# A minibinder against a bacterial GNAT-family acetyltransferase

The target is a bacterial acetyltransferase of the GNAT family, and the binder is a 63-residue miniprotein.

Target sequence: MELVLLADKPEAIPQIAKWYNDEWGTPTLNQGANDSSRSTLTLESKLKDYLNRDKLPQILLATHQDEGCGTQVIASAQLRFQEMTTYPETSHWLGGVYVDKAHRGKAIGQCLINGILDLARQHQVSELYLQTEDHSGGLYKKMGWKAVEQVTYHGVKVLVMKLKLNDFYCEQQRQA

Starting binder: MKEFMKLMDTMTEEDAERMIRELNQMLERGDLSEEEREMVVMMIRLLLFRFSLQFVGQGRAAQ

Folding the sequences together gives this model.
């Protein structure tokens, strides 16, 4: 399994858009799921805003090399700004975490989230936020994320969590 | 809900912001049935998703 930026595999955009639409777009979309009309194409257009390498926002992909099937994208997550409008526009967020259903239960989500943390450190992000409906904190609590507040955001009770990154304690001189 | 999906195809970002405010006001009045409340919440989620790529309440997909 490898982690790659969406900018390095932009052909994954249609797959990501499909995952997002199926998960968050409309669980009861009936017929009007018309062939990736405006809703899917709009998603693909917005995903192009994540094709950055030297600035945020970015999307990190988990890929799986399957013998005879080539490289498959199996999970994705966002490193982005302001996922909740009640927080500063400059706040940094983990968002859009999705693991393909066939690959769940294999700690792929945890691996991907750790990759996002490394990416955030490379961009000198000092703390990262997320929101979840799992008020126990779930996986995130086990990974060291701390609860900030429980709020109702647009009619949904969410737990906001934060992870304080040990800043890039990048030893500029490793010859100690 | 099918008609709402079609309506979103014609909306600007300003239209979406206005509708989100109106839908939140409906929630605040508190006179909705449980089904009506769930519908209004779903409409807001769809607007935020489509116009801002925001995912209210992420979680289960990360298992």
């Amino acid at each position: 399994m490898e982690l790659v930026l969406l900018a390095d595999k932009p052909e994954a955009i249609p797959q990501i858009a499909k995952w997002y639409n199926d998960e968050w777009g409309t669980p009861t979309l009936n017929q009007g799921a018309n062939d990736s009309s405006r809703s899917t194409l709009t998603l693909e257009s917005k995903l192009k805003d994540y094709l950055n390498r030297d600035k945020l926002p970015q999307i990190l992909l988990a890929t799986h090399q399957d013998e005879g099937c080539g490289t498959q994208v199996i999970a994705s997550a966002q490193l982005r700004f302001q996922e909740m409008t009640t927080y500063p526009e400059t706040s940094h967020w983990l968002g859009g975490v999705y693991v393909d259903k066939a690959h769940r239960g294999k700690a792929i989500g945890q691996c991907l989230i750790n990759g996002i943390l490394d990416l955030a450190r490379q961009h000198q992000v000092s703390e990262l936020y997320l929101q979840t409906e799992d008020h126990s904190g779930g996986l995130y609590k086990k990974m060291g994320w701390k609860a900030v507040e429980q709020v109702t955001y647009h009619g949904v009770k969410v737990l906001v969590m934060k992870l304080k990154l040990n800043d890039f304690y990048c030893e500029q001189q490793r010859q100690a | 809900m099918k008609e709402f999906m079609k309506l979103m195809d014609t909306m600007t970002e300003e239209d979406a912001e206005r509708m989100i405010r109106e839908l939140n006001q409906m929630l605040e009045r508190g006179d909705l049935s449980e089904e009506e409340r769930e519908m209004v919440v779903m409409m807001i989620r769809l607007l935020l998703f489509r116009f801002s790529l925001q995912f209210v309440g992420q979680g289960r997909a990360a298992q």

The site spans target helices bearing Tyr20, Trp24 and Leu43, strands bearing Arg80, Gln131 and Tyr153, and loops including His154 and Gly155. The binder meets it mainly with its third helix and the tail that follows.

All structures and outcomes here are computed, not measured. Each trial makes replacements in the binder and is compared with the incumbent, the best design so far.

## 1. Leu46Tyr

The Leu46Tyr variant is predicted to bind less avidly than the incumbent. Leucine and tyrosine both rest against target Gly25 from the third helix. The larger, more polar side chain finds no new partner, but the contacts do not otherwise explain the decline. Leu46 stays.

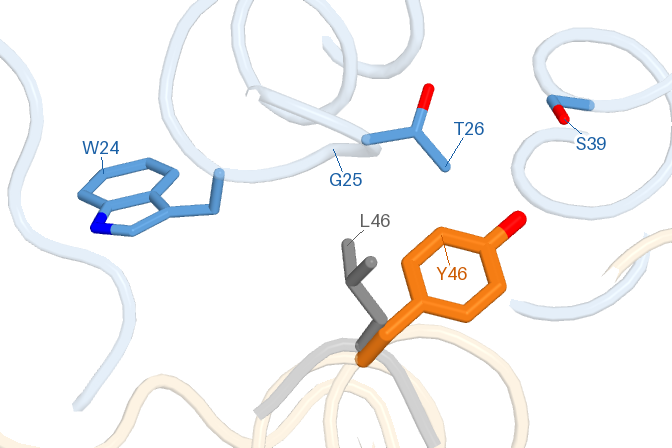
Leu46Tyr near target Gly25 and Thr26, with the old side chain gray, the new one orange and target residues blue. The close-ups each come from a single predicted structure, whose polar contacts are dashed; some don't hold up in repeat predictions, and the text doesn't count them.

## 2. Ile44Val+Phe51Val

For Ile44Val+Phe51Val, the prediction is much looser binding, with no reliable placement on the target. In the incumbent's third helix, Ile44 lies against target His154 and Phe51 grazes target Lys46. Both replacements remove nonpolar bulk, which could undermine the interface or the binder's own fold. Neither is kept.

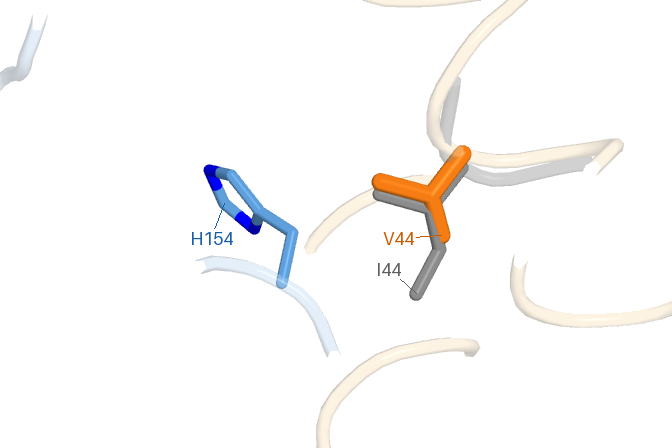
Ile44Val beside target His154.

## 3. Leu53Phe

Once Leu53Phe is introduced, the modelled interaction strengthens greatly. At the start of the tail, leucine touches target Tyr20, Lys46 and Tyr50. Phenylalanine lies against target Leu43, Lys46, Leu47 and Tyr50, and preserves the backbone hydrogen bond to target Arg80. The broad ring probably fills this largely nonpolar pocket better. This variant becomes the incumbent.

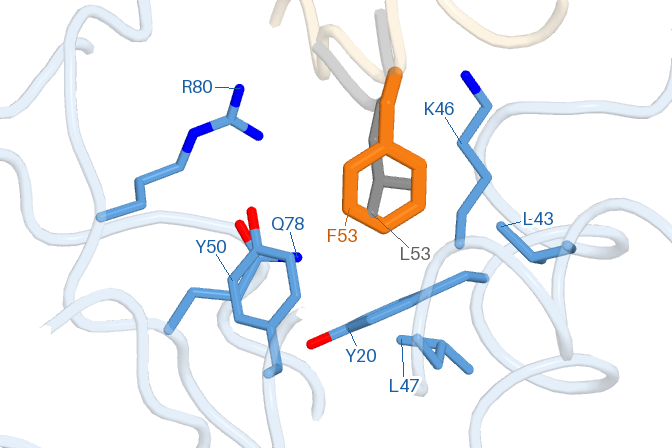
Leu53Phe among target Tyr20, Leu43, Lys46, Leu47 and Tyr50.

## 4. Ile44Tyr+Phe55His

The Ile44Tyr+Phe55His variant is expected to bind far less avidly, and its position is uncertain. The incumbent's Phe55, in the tail, nestles against target Tyr20, Trp24 and Gly96. A smaller, polar histidine may suit these aromatic neighbors poorly, while tyrosine at 44 may crowd target His154. The effects cannot be separated, and both are dropped.

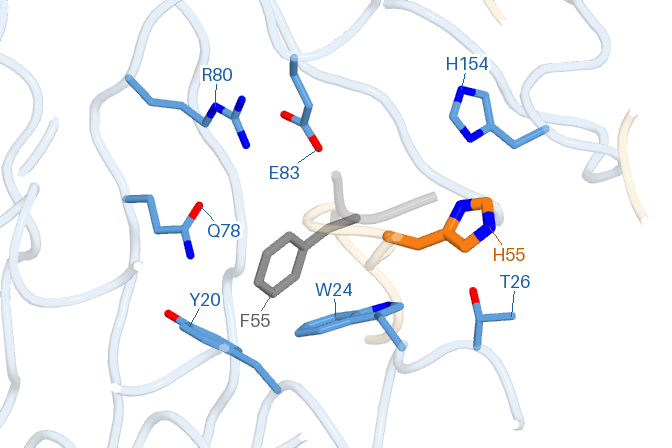
Phe55His near target Tyr20 and Trp24.

## 5. Leu27Ile+Arg45Val

With Leu27Ile+Arg45Val, computed binding is much looser and no dependable complex emerges. Leu27, in the second helix, only brushes target His154 and Gly155. Arg45, in the third, forms a salt bridge with target Glu133 and leans on target Val156. Valine has neither the charge nor the reach for this, though the accompanying replacement may also contribute. The incumbent stands.

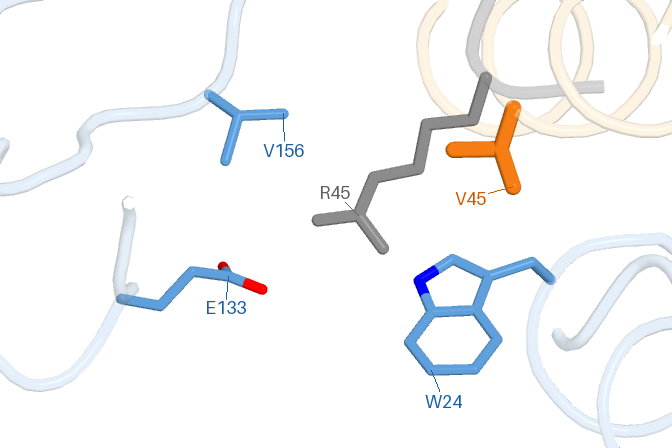
Arg45Val near target Glu133 and Val156, with the variant laid onto the earlier design's pose.

## 6. Asn24Asp+Arg50Tyr+Gln58Asn+Gly59Asp

When Asn24Asp+Arg50Tyr+Gln58Asn+Gly59Asp is introduced, the predicted interaction strengthens. Asp24, in the second helix, retains asparagine's hydrogen bond to target His154 and adds packing there. Where Arg50 scarcely reaches target Ser39, tyrosine lies against target Gly25, Ser39 and Leu43 and hydrogen-bonds to target Asn21 and Thr26.

In the tail, Asn58 trades glutamine's contacts with target Glu133 for hydrogen bonds to target Val97 and Gln131. Glycine at 59 only skims target Trp24, whereas aspartate bonds to target Thr132 and touches target Tyr140. No replacement can be credited alone, and all four pass into the new incumbent.

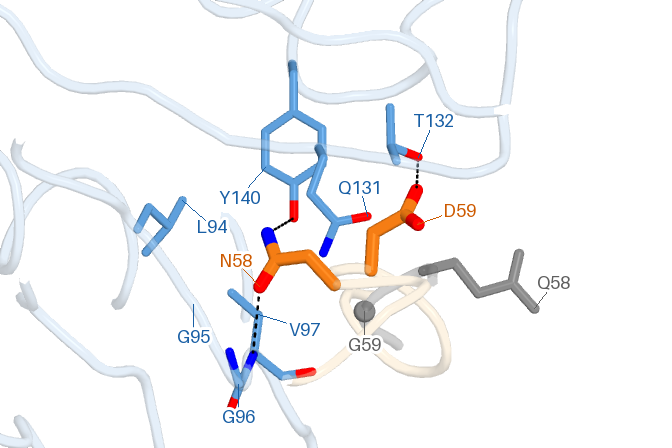
Gln58Asn+Gly59Asp near target Val97, Gln131, Thr132 and Tyr140.

## 7. Asp24Ser+Val41Trp

The Asp24Ser+Val41Trp variant is predicted to bind far less avidly. Serine still hydrogen-bonds to target His154 but loses aspartate's packing. Valine, in the third helix, sits against target Gly155, which tryptophan hardly contacts. Binder Arg37 also loses its bond to that glycine's backbone, suggesting that the bulky ring disturbs a close fit. Neither is retained.

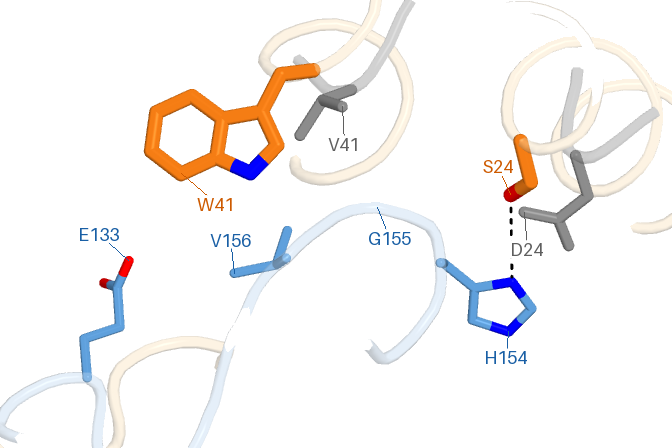
Asp24Ser+Val41Trp beside target His154 and Gly155.

## 8. Val41Trp+Phe55Asn

For Val41Trp+Phe55Asn, the model points to much looser binding. Trp41 now contacts target His154 and Gly155, but the binder's Asp24 and Arg37 lose their hydrogen bonds to that loop, and Arg45 loses its salt bridge. Asn55 keeps a backbone bond to target Glu83 while giving up phenylalanine's packing on target Tyr20, Trp24 and Gly96. Either change could be costly, and the incumbent remains.

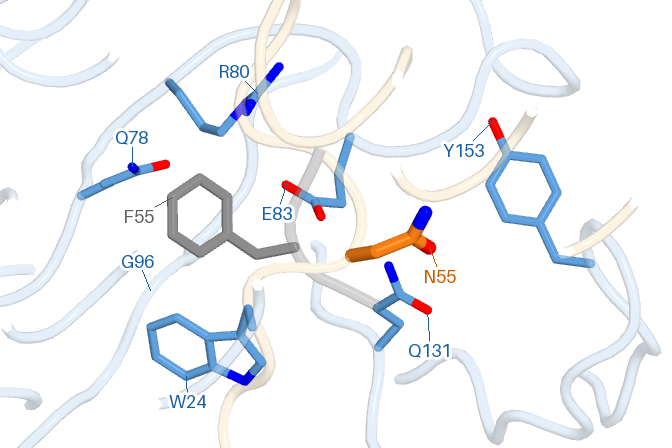
Phe55Asn near target Trp24, Glu83 and Gly96.

## 9. Phe49Asn+Gly57Gln

Once Phe49Asn+Gly57Gln is introduced, the computed interaction weakens sharply, leaving no trustworthy pose. The incumbent's Phe49 projects from the third helix against target Tyr20, Asn21, Trp24, Gly25 and Leu43, a surface that asparagine probably cannot cover. Gly57 makes backbone hydrogen bonds to target Trp24 and Gln131, where a side chain may lack room. Both replacements are discarded.

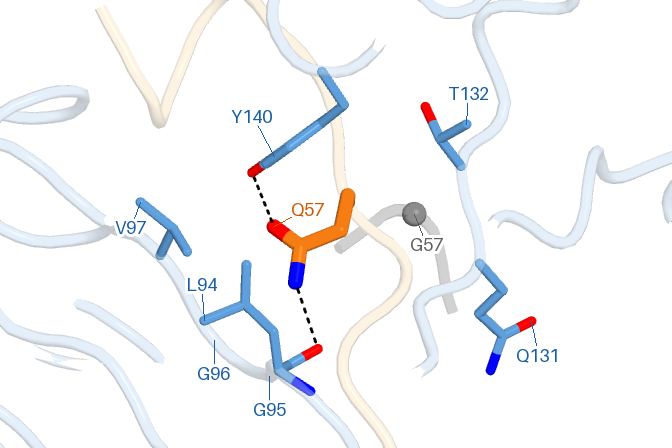
Gly57Gln near target Gly95, Gly96 and Gln131.

## 10. Phe49Tyr

The Phe49Tyr variant is expected to bind less avidly than the incumbent. Tyrosine preserves phenylalanine's contacts and adds hydrogen bonds to target Tyr20 and Asn21. However, neighboring binder Tyr50 loses its bond to target Asn21 and its contact with target Leu43. The added hydroxyl appears to compete with an existing arrangement, so new hydrogen bonds need not bring a net gain. Phe49 stays.

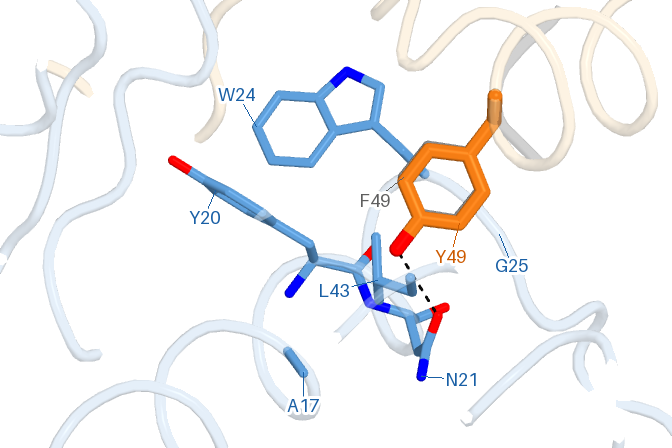
Phe49Tyr among target Tyr20, Asn21, Trp24 and Leu43.

## 11. Asp59Lys

With Asp59Lys, predicted binding is probably indistinguishable from the incumbent's. Lysine gives up aspartate's contacts with target Thr132 and Tyr140 and merely grazes target Glu133, while binder Arg60 moves from target Trp24 toward the like-charged target Arg104. Tolerance of a charge reversal suggests that aspartate's contacts contribute little. The incumbent keeps Asp59.

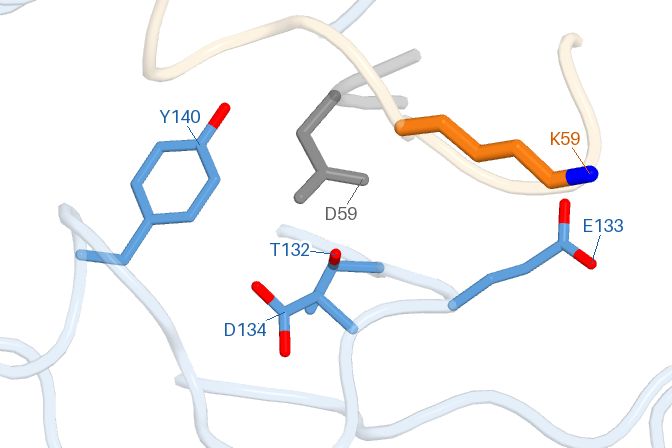
Asp59Lys near target Thr132, Glu133 and Tyr140.

## 12. Leu48Tyr+Val56Leu

When Leu48Tyr+Val56Leu is introduced, the modelled interaction weakens greatly. Tyr48, in the third helix, touches target His154 as leucine does and adds a hydrogen bond. In the tail, Leu56 still meets target Tyr153 and Val156 but lacks valine's backbone bond to target Trp24. Binder Gln54 also loses its bond to target Tyr153. The altered shapes may unsettle the tail, and neither is adopted.

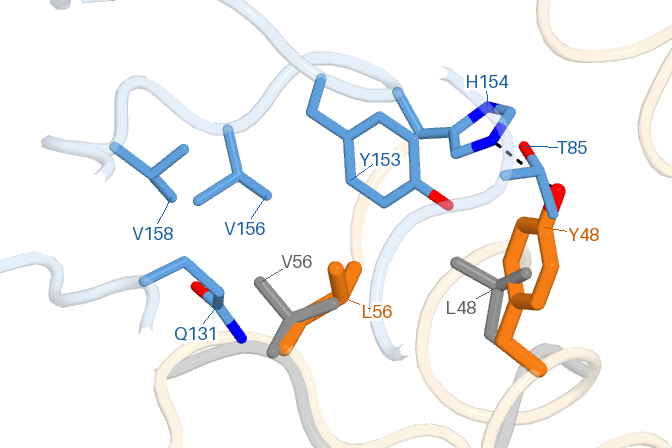
Leu48Tyr+Val56Leu near target Tyr153, His154 and Val156.

## 13. Phe49Trp+Phe53Leu+Arg60Lys+Ala61Arg

The Phe49Trp+Phe53Leu+Arg60Lys+Ala61Arg variant is predicted to bind far less avidly, in a shifted pose. Trp49 leaves most of phenylalanine's partners, meeting only target Asn21 and Ser39, and Leu53 retains just a glancing contact with target Lys46. Lys60 moves from target Glu23 and Trp24 to target Asp134. Arg61 exchanges alanine's contacts with target Tyr98 and Val99 for a salt bridge to target Glu23, close to the positive target Arg104. The loss of aromatic packing plausibly contributes, and all four are set aside.

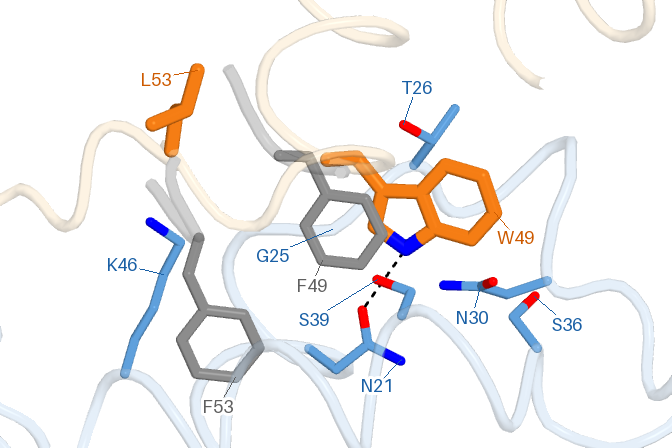
Phe49Trp+Phe53Leu near target Asn21, Ser39 and Lys46, with the old binder laid onto the new pose.

## 14. Tyr50Arg+Val56Pro+Asp59Gly+Arg60Tyr

For Tyr50Arg+Val56Pro+Asp59Gly+Arg60Tyr, the prediction is much looser binding. Arg50 forfeits tyrosine's hydrogen bonds and packing. Pro56 lacks a backbone NH, and both the bond to target Trp24 and most of valine's packing disappear. Gly59 bonds to target Val97 instead of Thr132, and Tyr60 leaves target Glu23 and Trp24 for a nonpolar patch around target Ile113 and Leu139. These new contacts apparently fail to compensate, so the incumbent stands.

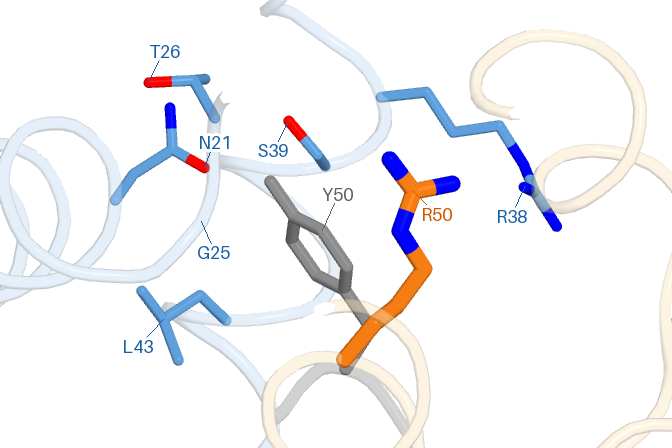
Tyr50Arg near target Asn21, Thr26 and Ser39.

## 15. Asp24Gly+Tyr50Phe+Gln54Phe+Phe55Lys

Once Asp24Gly+Tyr50Phe+Gln54Phe+Phe55Lys is introduced, the computed interaction weakens sharply and the binder cannot be placed with confidence. The first three replacements remove groups that hydrogen-bond to target His154, Asn21 and Thr26, and Tyr153, respectively. The fourth puts a charge where phenylalanine meets target Tyr20 and Trp24. Any could contribute, and none is kept.

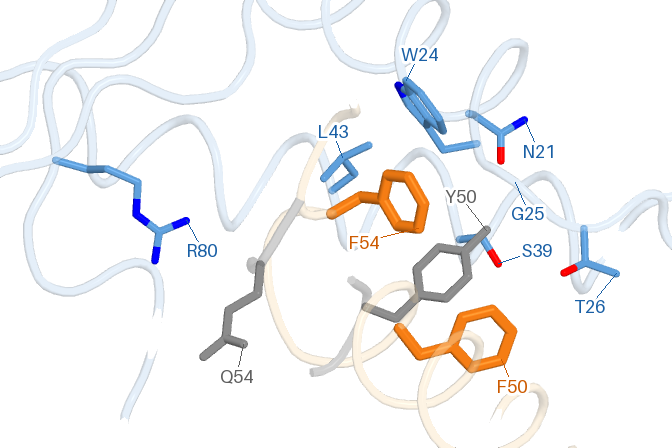
Tyr50Phe+Gln54Phe near target Asn21, Thr26 and Arg80.

## 16. Val56Ile+Asn58Gln

The Val56Ile+Asn58Gln variant is predicted to bind more avidly than the incumbent. Isoleucine, branched near the backbone like valine, keeps the bond to target Trp24 and the packing on target Tyr153 and Val156. Glutamine, the original residue at 58, retains asparagine's bonds to target Val97, loses its backbone bond to target Gln131, and adds bonds to target Gly96 and Tyr140. Its longer reach may help, although neither replacement is tested alone. Both are carried forward.

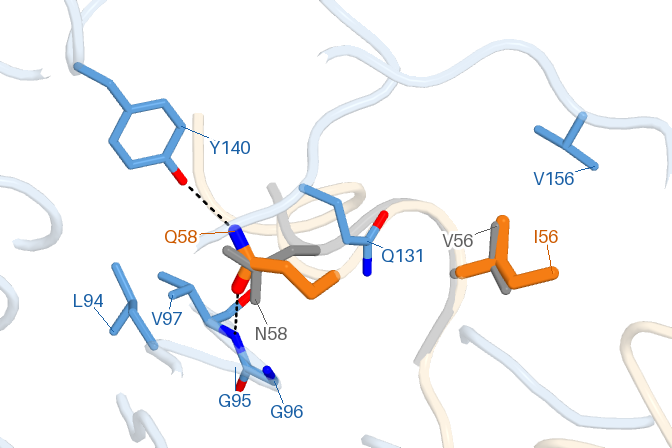
Val56Ile+Asn58Gln near target Gly96, Val97, Tyr140 and Val156.

## What the target asks of a binder

The best design overall comes from trial 16 and differs from the start by Asn24Asp+Arg50Tyr+Leu53Phe+Val56Ile+Gly59Asp. Its interface is confidently modelled, and its predicted binding is far stronger.

Final binder: MKEFMKLMDTMTEEDAERMIRELDQMLERGDLSEEEREMVVMMIRLLLFYFSFQFIGQDRAAQ

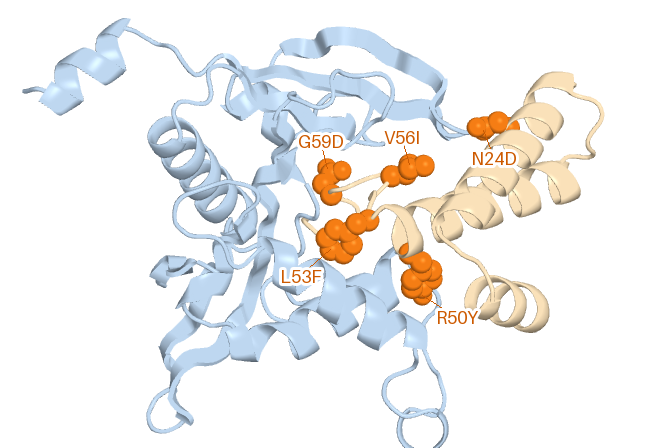
The final complex, with the target pale blue, the binder pale orange and side chains that differ from the start as orange spheres.

The predictions favor an aromatic cluster against the target's helices. Single replacements support phenylalanine over leucine at binder position 53 and over tyrosine at 49. Combined replacements suggest phenylalanine at 55, against target Tyr20 and Trp24, and tyrosine at 50, bonding to target Asn21 and Thr26.

Around the target's His154 loop, the favored design uses compact nonpolar residues at 41, 44 and 48, aspartate at 24, and Arg45 paired with target Glu133. Its tail has isoleucine at 56, glycine at 57 and glutamine at 58, supporting a run of backbone hydrogen bonds. These preferences also rest on combined replacements. Position 59 tolerates either charge.

The predictions argue against tyrosine at 46 or 49 and, less directly, against tryptophan at 41, polar residues at 55, and leucine or proline at 56. They also caution against adding a hydrogen bond at the expense of contacts that neighboring residues already make.